# Nanobody design against a DUF371 domain-containing protein

The target is a DUF371 domain-containing protein, possibly represented here by a single domain. Its site is mostly loop, around a histidine, a short phenylalanine-containing stretch and several charged side chains, with some strand surface alongside.

Target sequence: MTLEEVVRAQGHENVSGEHASTLEVTSDDFLTPAGDCILAIEADRVPADFDEEFVKACQDANATITATIEADDQNVTVTGTGHPDLSFENDRSHVLRTSDYVDDRTVMVNADAAAGDVDRDLVDALADGSEATLTLSVEHSNE

Starting nanobody (VHH): EVQLVESGGGLVQAGGSLRLSCVASGITIKGNLMAWYRQPPGNERDWVATIYDDSTKYADSVKGRFTVSRDNAKNTLYLQMNSLEPEDTATYYCWDRYSNIWGQGTLVTVSS

Here is the predicted structure of the unmutated complex.
Amino acid sequence: MTLEEVVRAQGHENVSGEHASTLEVTSDDFLTPAGDCILAIEADRVPADFDEEFVKACQDANATITATIEADDQNVTVTGTGHPDLSFENDRSHVLRTSDYVDDRTVMVNADAAAGDVDRDLVDALADGSEATLTLSVEHSNE
Amino acid sequence: EVQLVESGGGLVQAGGSLRLSCVASGITIKGNLMAWYRQPPGNERDWVATIYDDSTKYADSVKGRFTVSRDNAKNTLYLQMNSLEPEDTATYYCWDRYSNIWGQGTLVTVSS
Repeated sequence: MTLEEVVRAQGHENVSGEHASTLEVTSDDFLTPAGDCILAIEADRVPADFDEEFVKACQDANATITATIEADDQNVTVTGTGHPDLSFENDRSHVLRTSDYVDDRTVMVNADAAAGDVDRDLVDALADGSEATLTLSVEHSNE
Repeated sequence: EVQLVESGGGLVQAGGSLRLSCVASGITIKGNLMAWYRQPPGNERDWVATIYDDSTKYADSVKGRFTVSRDNAKNTLYLQMNSLEPEDTATYYCWDRYSNIWGQGTLVTVSS
């Protein structure tokens, strides 16, 4: 069974996509060169907005979580897992982590890619200020 | 209430070193994306260095000379500035991305 949450956001001229261990979509209305993990800003929804059924499905280390980020004709899909400690209480940012570290911004652990692994064509589209969509899906797998 | 307080600025001769501190209160800085910026007299605020998790990144003009670090137990961000040049003269600001709060700044003057 697959549950989905969709977040709309946009790129920004300072998107660089260089961070080696995280990837972020944020509701912030600003991005400076310091934020090399951030691919999109002005997200219209945040982790605290997600449906209770989706959240519960993510709170399982056996759950598969997939993040798809689309802008223009480009996309990337990042796959990782849930974790019992994913709170979905953050009111600001969605963070994918290649590690298993969890804080209140984290929506995926053990991600198979970070911002620095994203195709430069997608990064370039985001750096041009293109509208972006983040789709998070969760699938409960058999043990 | 979130506050960032910079200190450690002063007058130093070219080739010298200074260590700036930024003490945070109202937030825990561990793992946060934080940065140092500087504003030279009469100019805009320029990015200097970023720390996020275990990653650091530097502006080209300071790479190899400046080091950003933090002490989570003291909730303090540092900027070690070595081989200072007159062009490094600026007010230095600590910035926390998540609160979007700036400190009041600390003045560094590098004389030739």

Nothing was tested at the bench: all structures and binding effects are model predictions. Residues are numbered sequentially along each chain, not by an antibody scheme. Mutations always refer to the 112-residue binder, whose starting sequence had no reliably modelled binding position.

## The CDRs across the site

Round 1 introduced Y52I/K57N/R97Y, and predicted affinity increased. A defined complex emerged. In CDR2, I52 packed against target H19 and T22 while its backbone hydrogen-bonded to H19 and S21, and N57 hydrogen-bonded to target E18 and D36. In CDR3, Y97 lay against target F30, A34, G35 and I38, with hydrogen bonds to the T32 backbone and, through its own main chain, to R92. An aromatic ring plausibly suits that largely nonpolar patch better than arginine, though this round could not apportion credit. All three mutations entered the running best.

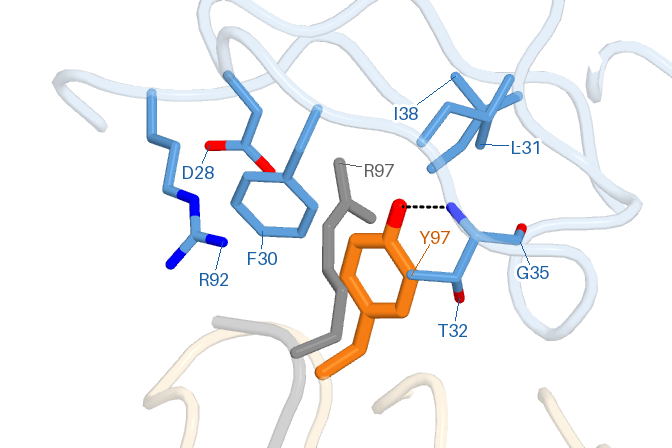
R97Y near target F30, T32, I38 and R92, with the old side chain gray, the new one orange and target residues blue. The close-ups each come from a single predicted structure, whose polar contacts are dashed; a bond that most other predictions lack is treated as absent in the text.

Round 2 tried L33R/Y98N/S99K, with a large predicted loss. The model could no longer place the binder with confidence. In CDR1, L33 had rested on target A34. In CDR3, Y98 had hydrogen-bonded to target E24 and R92 and packed against E24, R92 and R105, while S99 only grazed R92. Losing the ring and adding positive charge near arginines were both possible causes, and the mutations were dropped.

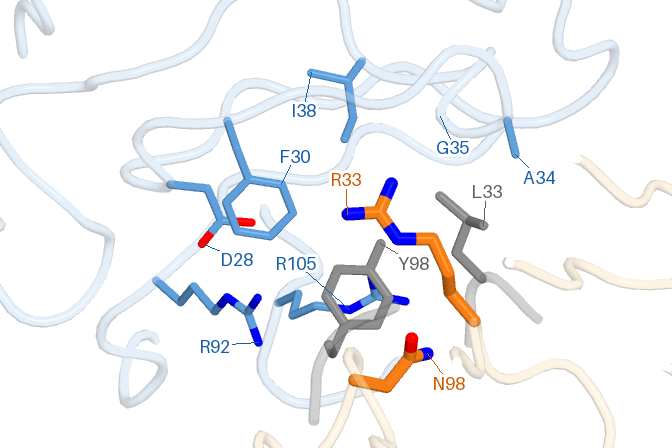
Y98N and L33R near target F30, A34, R92 and R105.

With K30Y/N57H/Y97M in round 3, the modelled interface deteriorated sharply. No dependable complex remained. Binder K30, in CDR1, had packed against target Y101 and hydrogen-bonded to it through the backbone. Methionine at 97 offered neither ring nor hydroxyl, and histidine at 57 was bulkier than the asparagine beside target E18 and D36. Any of these changes could have contributed, and none was kept.

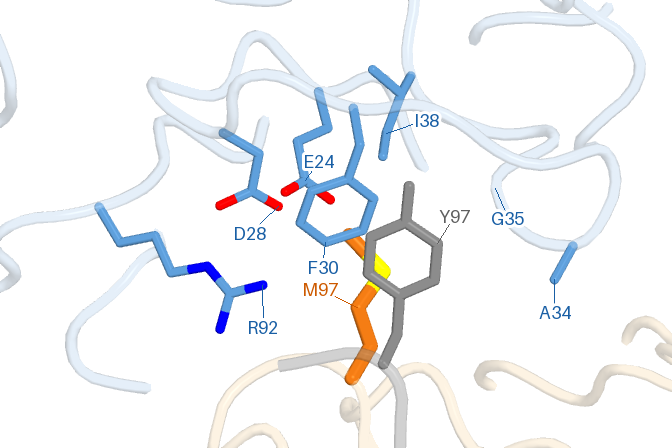
Y97M near target F30, A34, G35 and I38.

## CDR1 and the CDR2 turn

Round 4, K30R/A35P, gave a predicted gain. Binder R30 made the same contacts with target Y101 as lysine had. In CDR1, P35 packed against target A34, which alanine had only brushed, and binder I52 picked up contact with target C37. Proline may have added nonpolar surface or stiffened the backbone, but its effect was not separated from the arginine's. Both mutations were carried forward.

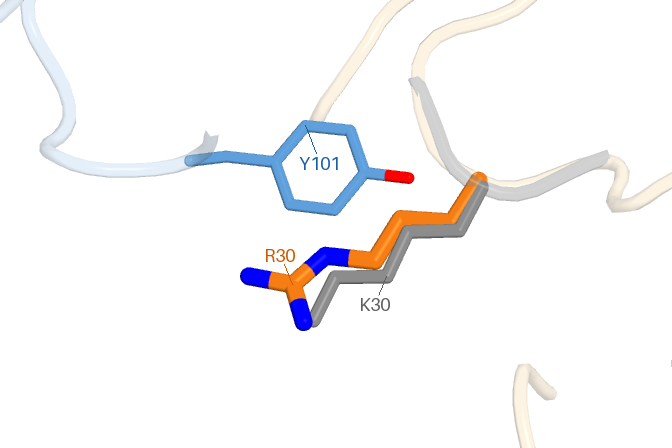
K30R beside target Y101.

In round 5, R30S/L33M/S55D decreased predicted affinity. Binder S30 kept the backbone hydrogen bond to target Y101 but lost the packing, while M33 reached target G35 as well as A34. In the CDR2 turn, D55 hydrogen-bonded to target S21 and packed on H19, but gave up serine's contact with A20. Binder T50 also lost its hydrogen bond to the target A34 backbone. The new contacts apparently did not offset the losses, and the running best stood.

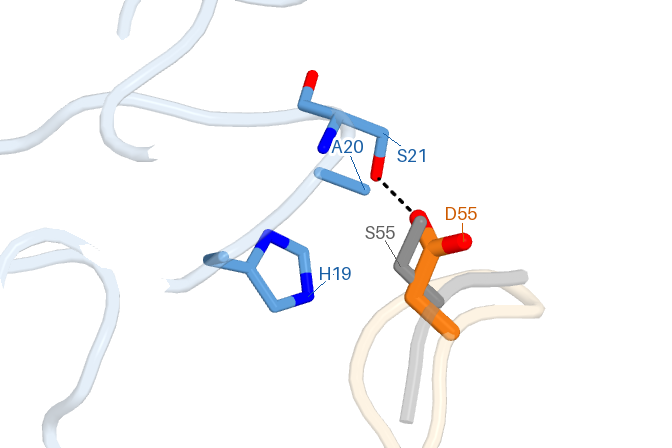
S55D beside target H19, A20 and S21.

## The CDR3 tyrosines

D54E/Y98R, in round 6, brought a steep predicted loss. The complex became uncertain. Binder D54, in CDR2, had made only glancing contact with target S21, so suspicion fell more on position 98. Arginine there might pair with target E24, but would also bring positive charge toward R92 and R105, where the tyrosine ring had packed. That remained an inference, and both mutations were discarded.

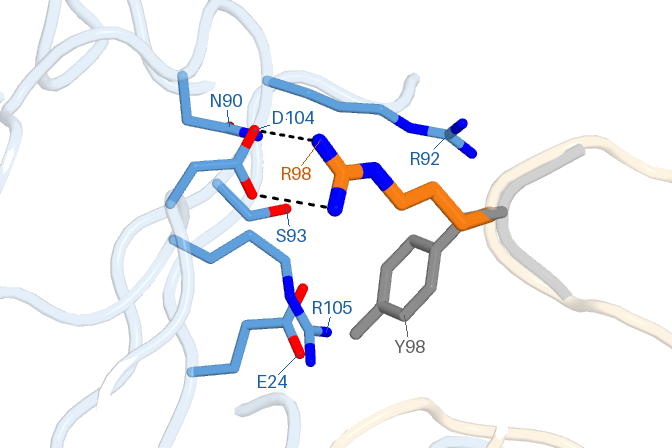
Y98R near target E24, R92 and R105.

Round 7 made Y97D/Y98N, and predicted affinity fell heavily. No credible binding position was found. Both rings had been exchanged for short polar groups, which probably could cover neither target F30 and I38 nor the side chains of target R92 and R105. The tyrosines stayed.

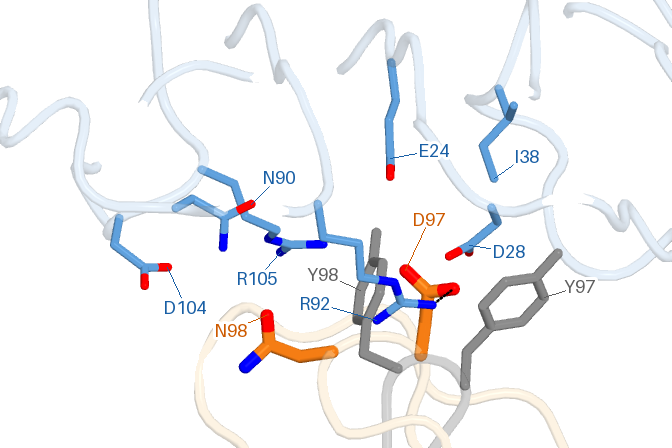
Y97D and Y98N near target E24, I38, R92 and R105.

## CDR2 and its neighbours

The single mutation D53T in round 8 lowered predicted affinity. Binder D53 had formed a salt bridge with target R97, whereas neutral threonine made only marginal contact with target S21, T22 and R97. Binder L33 also slipped off target A34. Loss of the charge pair was the simplest explanation, and aspartate was retained.

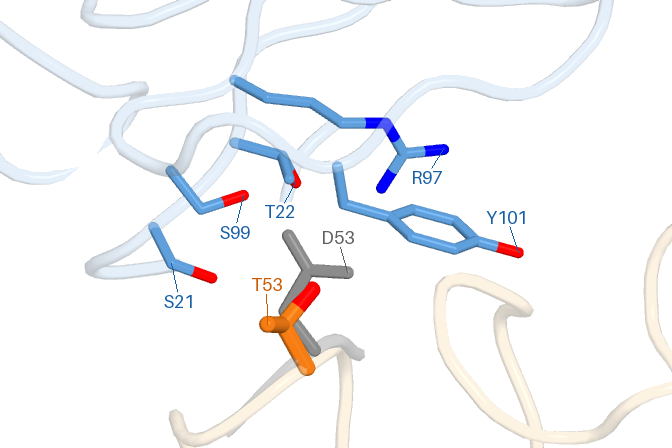
D53T near target S21, T22 and R97.

After T50W in round 9, the modelled interface deteriorated severely. The binder no longer docked convincingly. Its small T50 side chain had hydrogen-bonded to the backbone of target A34. Tryptophan removed that hydroxyl and probably needed more room than the target loop allowed, so it was rejected.

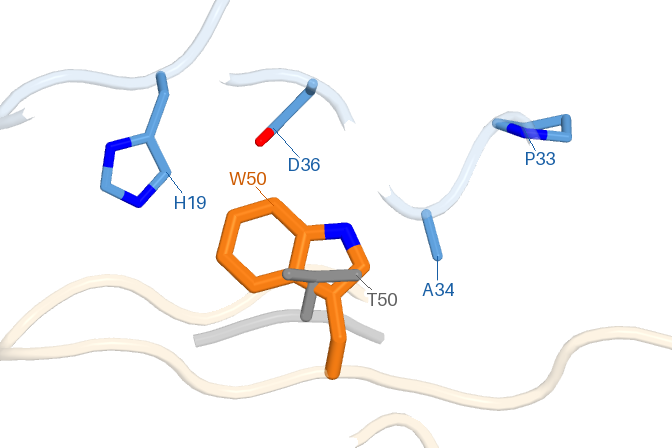
T50W near target P33, A34 and D36.

Round 10 combined L33Y/N57Q/Y98F, for a major predicted loss. Again there was no reliable complex. Phenylalanine kept the ring at 98 but lacked the hydroxyl that could bond to target E24. Glutamine lengthened the amide facing target E18 and D36, and tyrosine added bulk beside target A34. The cause could not be assigned, and the running best was unchanged.

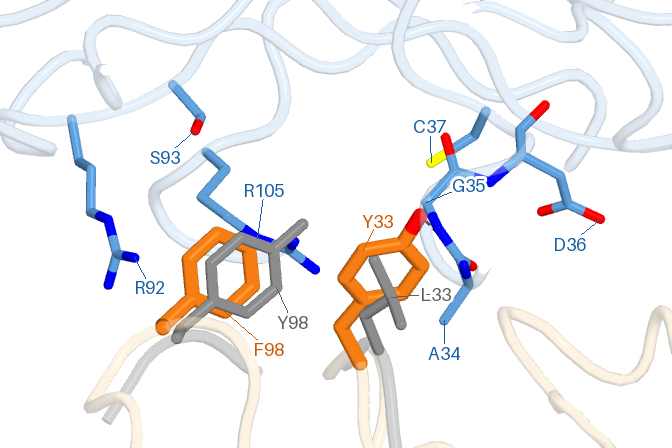
Y98F and L33Y near target A34, G35, R92 and R105.

Round 11 restored the starting lysine with N57K, and predicted affinity dropped steeply. This mutation alone left the binding position unresolved. Lysine might seem a natural partner for acidic target E18 and D36, but opposite charge was not enough. The short asparagine amide probably met their hydrogen-bond geometry in a way the long, flexible chain could not. N57 stayed.

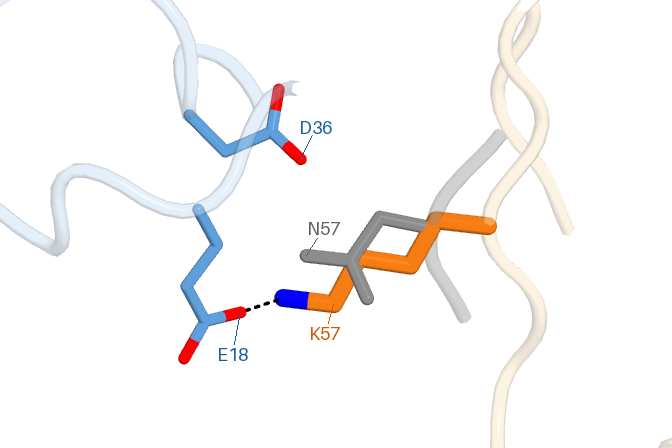
N57K beside target E18 and D36.

For D54T/N57Q in round 12, the result was a large predicted loss. The model settled on no clear complex. Since binder D54 had scarcely reached target S21, the longer amide at 57 was the likelier cause, consistent with a need for a compact partner for target E18 and D36. A role for D54 in shaping CDR2 could not be excluded. Neither mutation was kept.

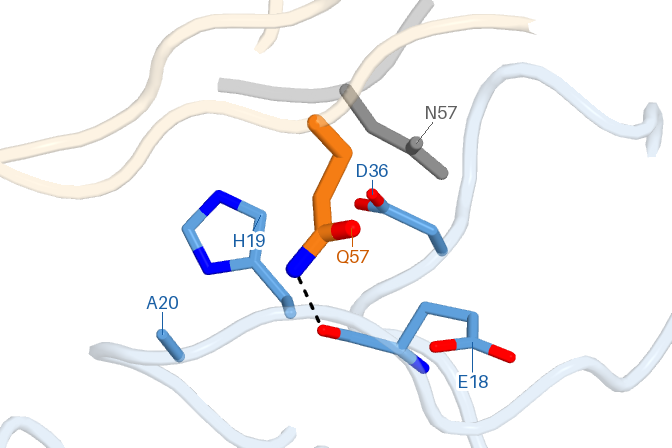
N57Q near target E18, H19 and D36.

Round 13 tested S55G, and predicted affinity increased greatly. Serine had packed on target H19 and A20 and hydrogen-bonded to S21; glycine instead bonded to H19 and S21 through its backbone. Binder D53 gained a hydrogen bond to target S99, and N57 now packed against target D36, although binder L33 and Y97 lost contact with target A34. Having no side chain, glycine probably let the turn adopt a shape that fitted the target loop more closely. G55 joined the running best.

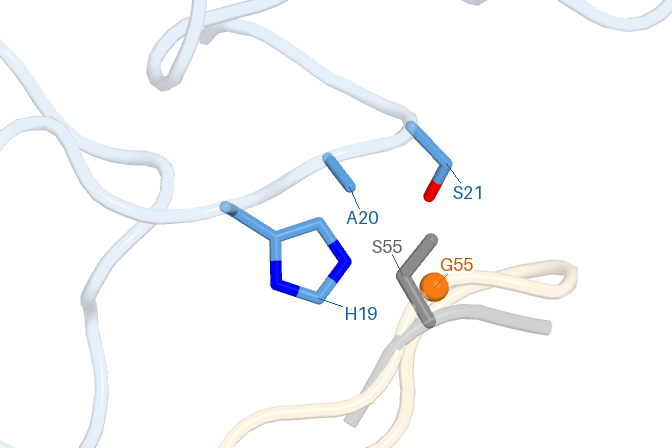
S55G beside target H19, A20 and S21.

With I52L in round 14, the modelled interface deteriorated markedly. Leucine kept isoleucine's backbone hydrogen bonds and its packing against target H19, T22 and C37. Binder D53 lost its bond to target S99 but gained contact with T22, and binder Y97 regained target A34. These small shifts did not explain so large a loss. Isoleucine, whose branching near the backbone may help hold CDR2 in shape, was retained.

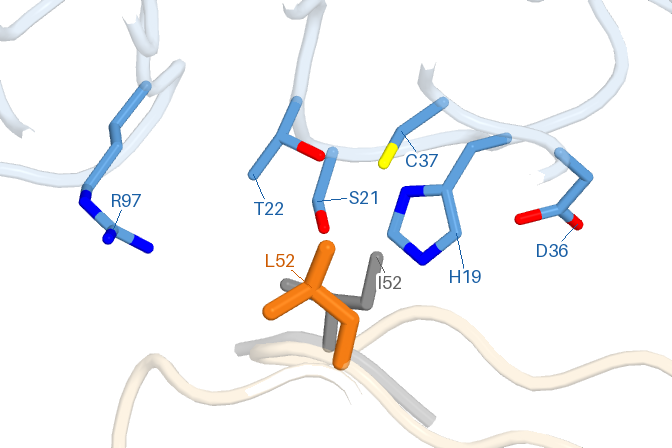
I52L near target H19, S21, T22 and C37.

## CDR1 at target Y101 and A34

Round 15 applied R30S/P35A and left predicted affinity essentially unchanged. Binder S30 both packed against target Y101 and kept the backbone hydrogen bond, while A35 made only faint contact with target A34. Binder T50 and Y97 gained packing on A34, and D53 on target T22. Meanwhile binder I52 lost its bond to target S21, and W95 its contact with target T32. These shifts may have cancelled, suggesting that R30 and P35 were dispensable in this background. The running best kept both.

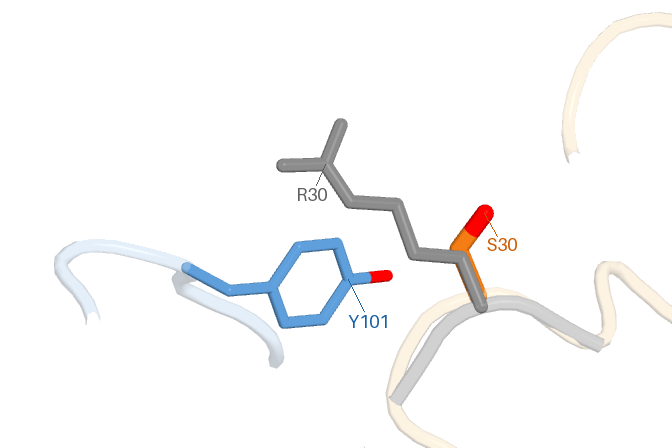
R30S beside target Y101.

## The assembled interface

The overall best was the round 13 design, carrying K30R/A35P/Y52I/S55G/K57N/R97Y. Its interface was modelled with confidence, and its predicted affinity was far above that of the start.

Final sequence: EVQLVESGGGLVQAGGSLRLSCVASGITIRGNLMPWYRQPPGNERDWVATIIDDGTNYADSVKGRFTVSRDNAKNTLYLQMNSLEPEDTATYYCWDYYSNIWGQGTLVTVSS

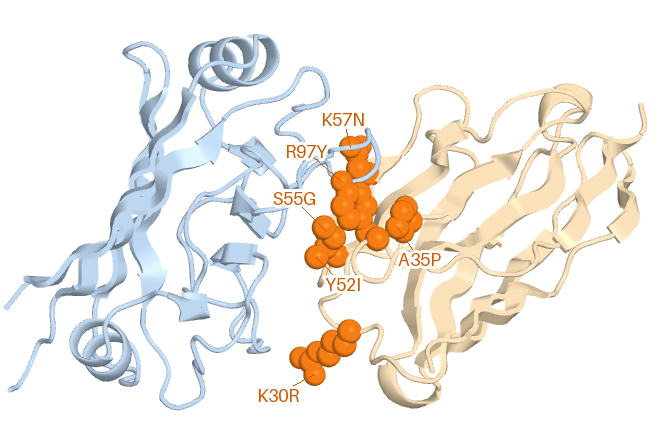
The whole final complex, with the target pale blue, the binder pale orange and side chains that differ from the start as orange spheres.

## What the target wants

The predictions favor a compact, precisely shaped CDR2, where single mutations gave the clearest evidence. They favor small, hydroxyl-bearing T50 at the target A34 backbone, I52 against target H19, T22 and C37, and acidic D53 opposite target R97. They also favor G55, presenting its backbone to target H19 and S21, and the short amide of N57 between target E18 and D36.

In CDR3 they favor Y97 over target F30, T32 and I38, and Y98 among target E24, R92 and R105, although these tyrosines were only ever changed alongside other mutations. CDR1 contributed backbone hydrogen bonds from R30 to target Y101 and from G31 to target R97 and R105, with N32 also bonding to R105; the side chains at 30 and 35 appeared more tolerant. Binder Y37, W47 and W95, never varied, lined target T32 to A34.

The predictions argue against bulk at binder position 50, leucine at 52, losing the charge at 53, serine or aspartate in place of glycine at 55, longer side chains at 57 and, less certainly, replacing either CDR3 tyrosine.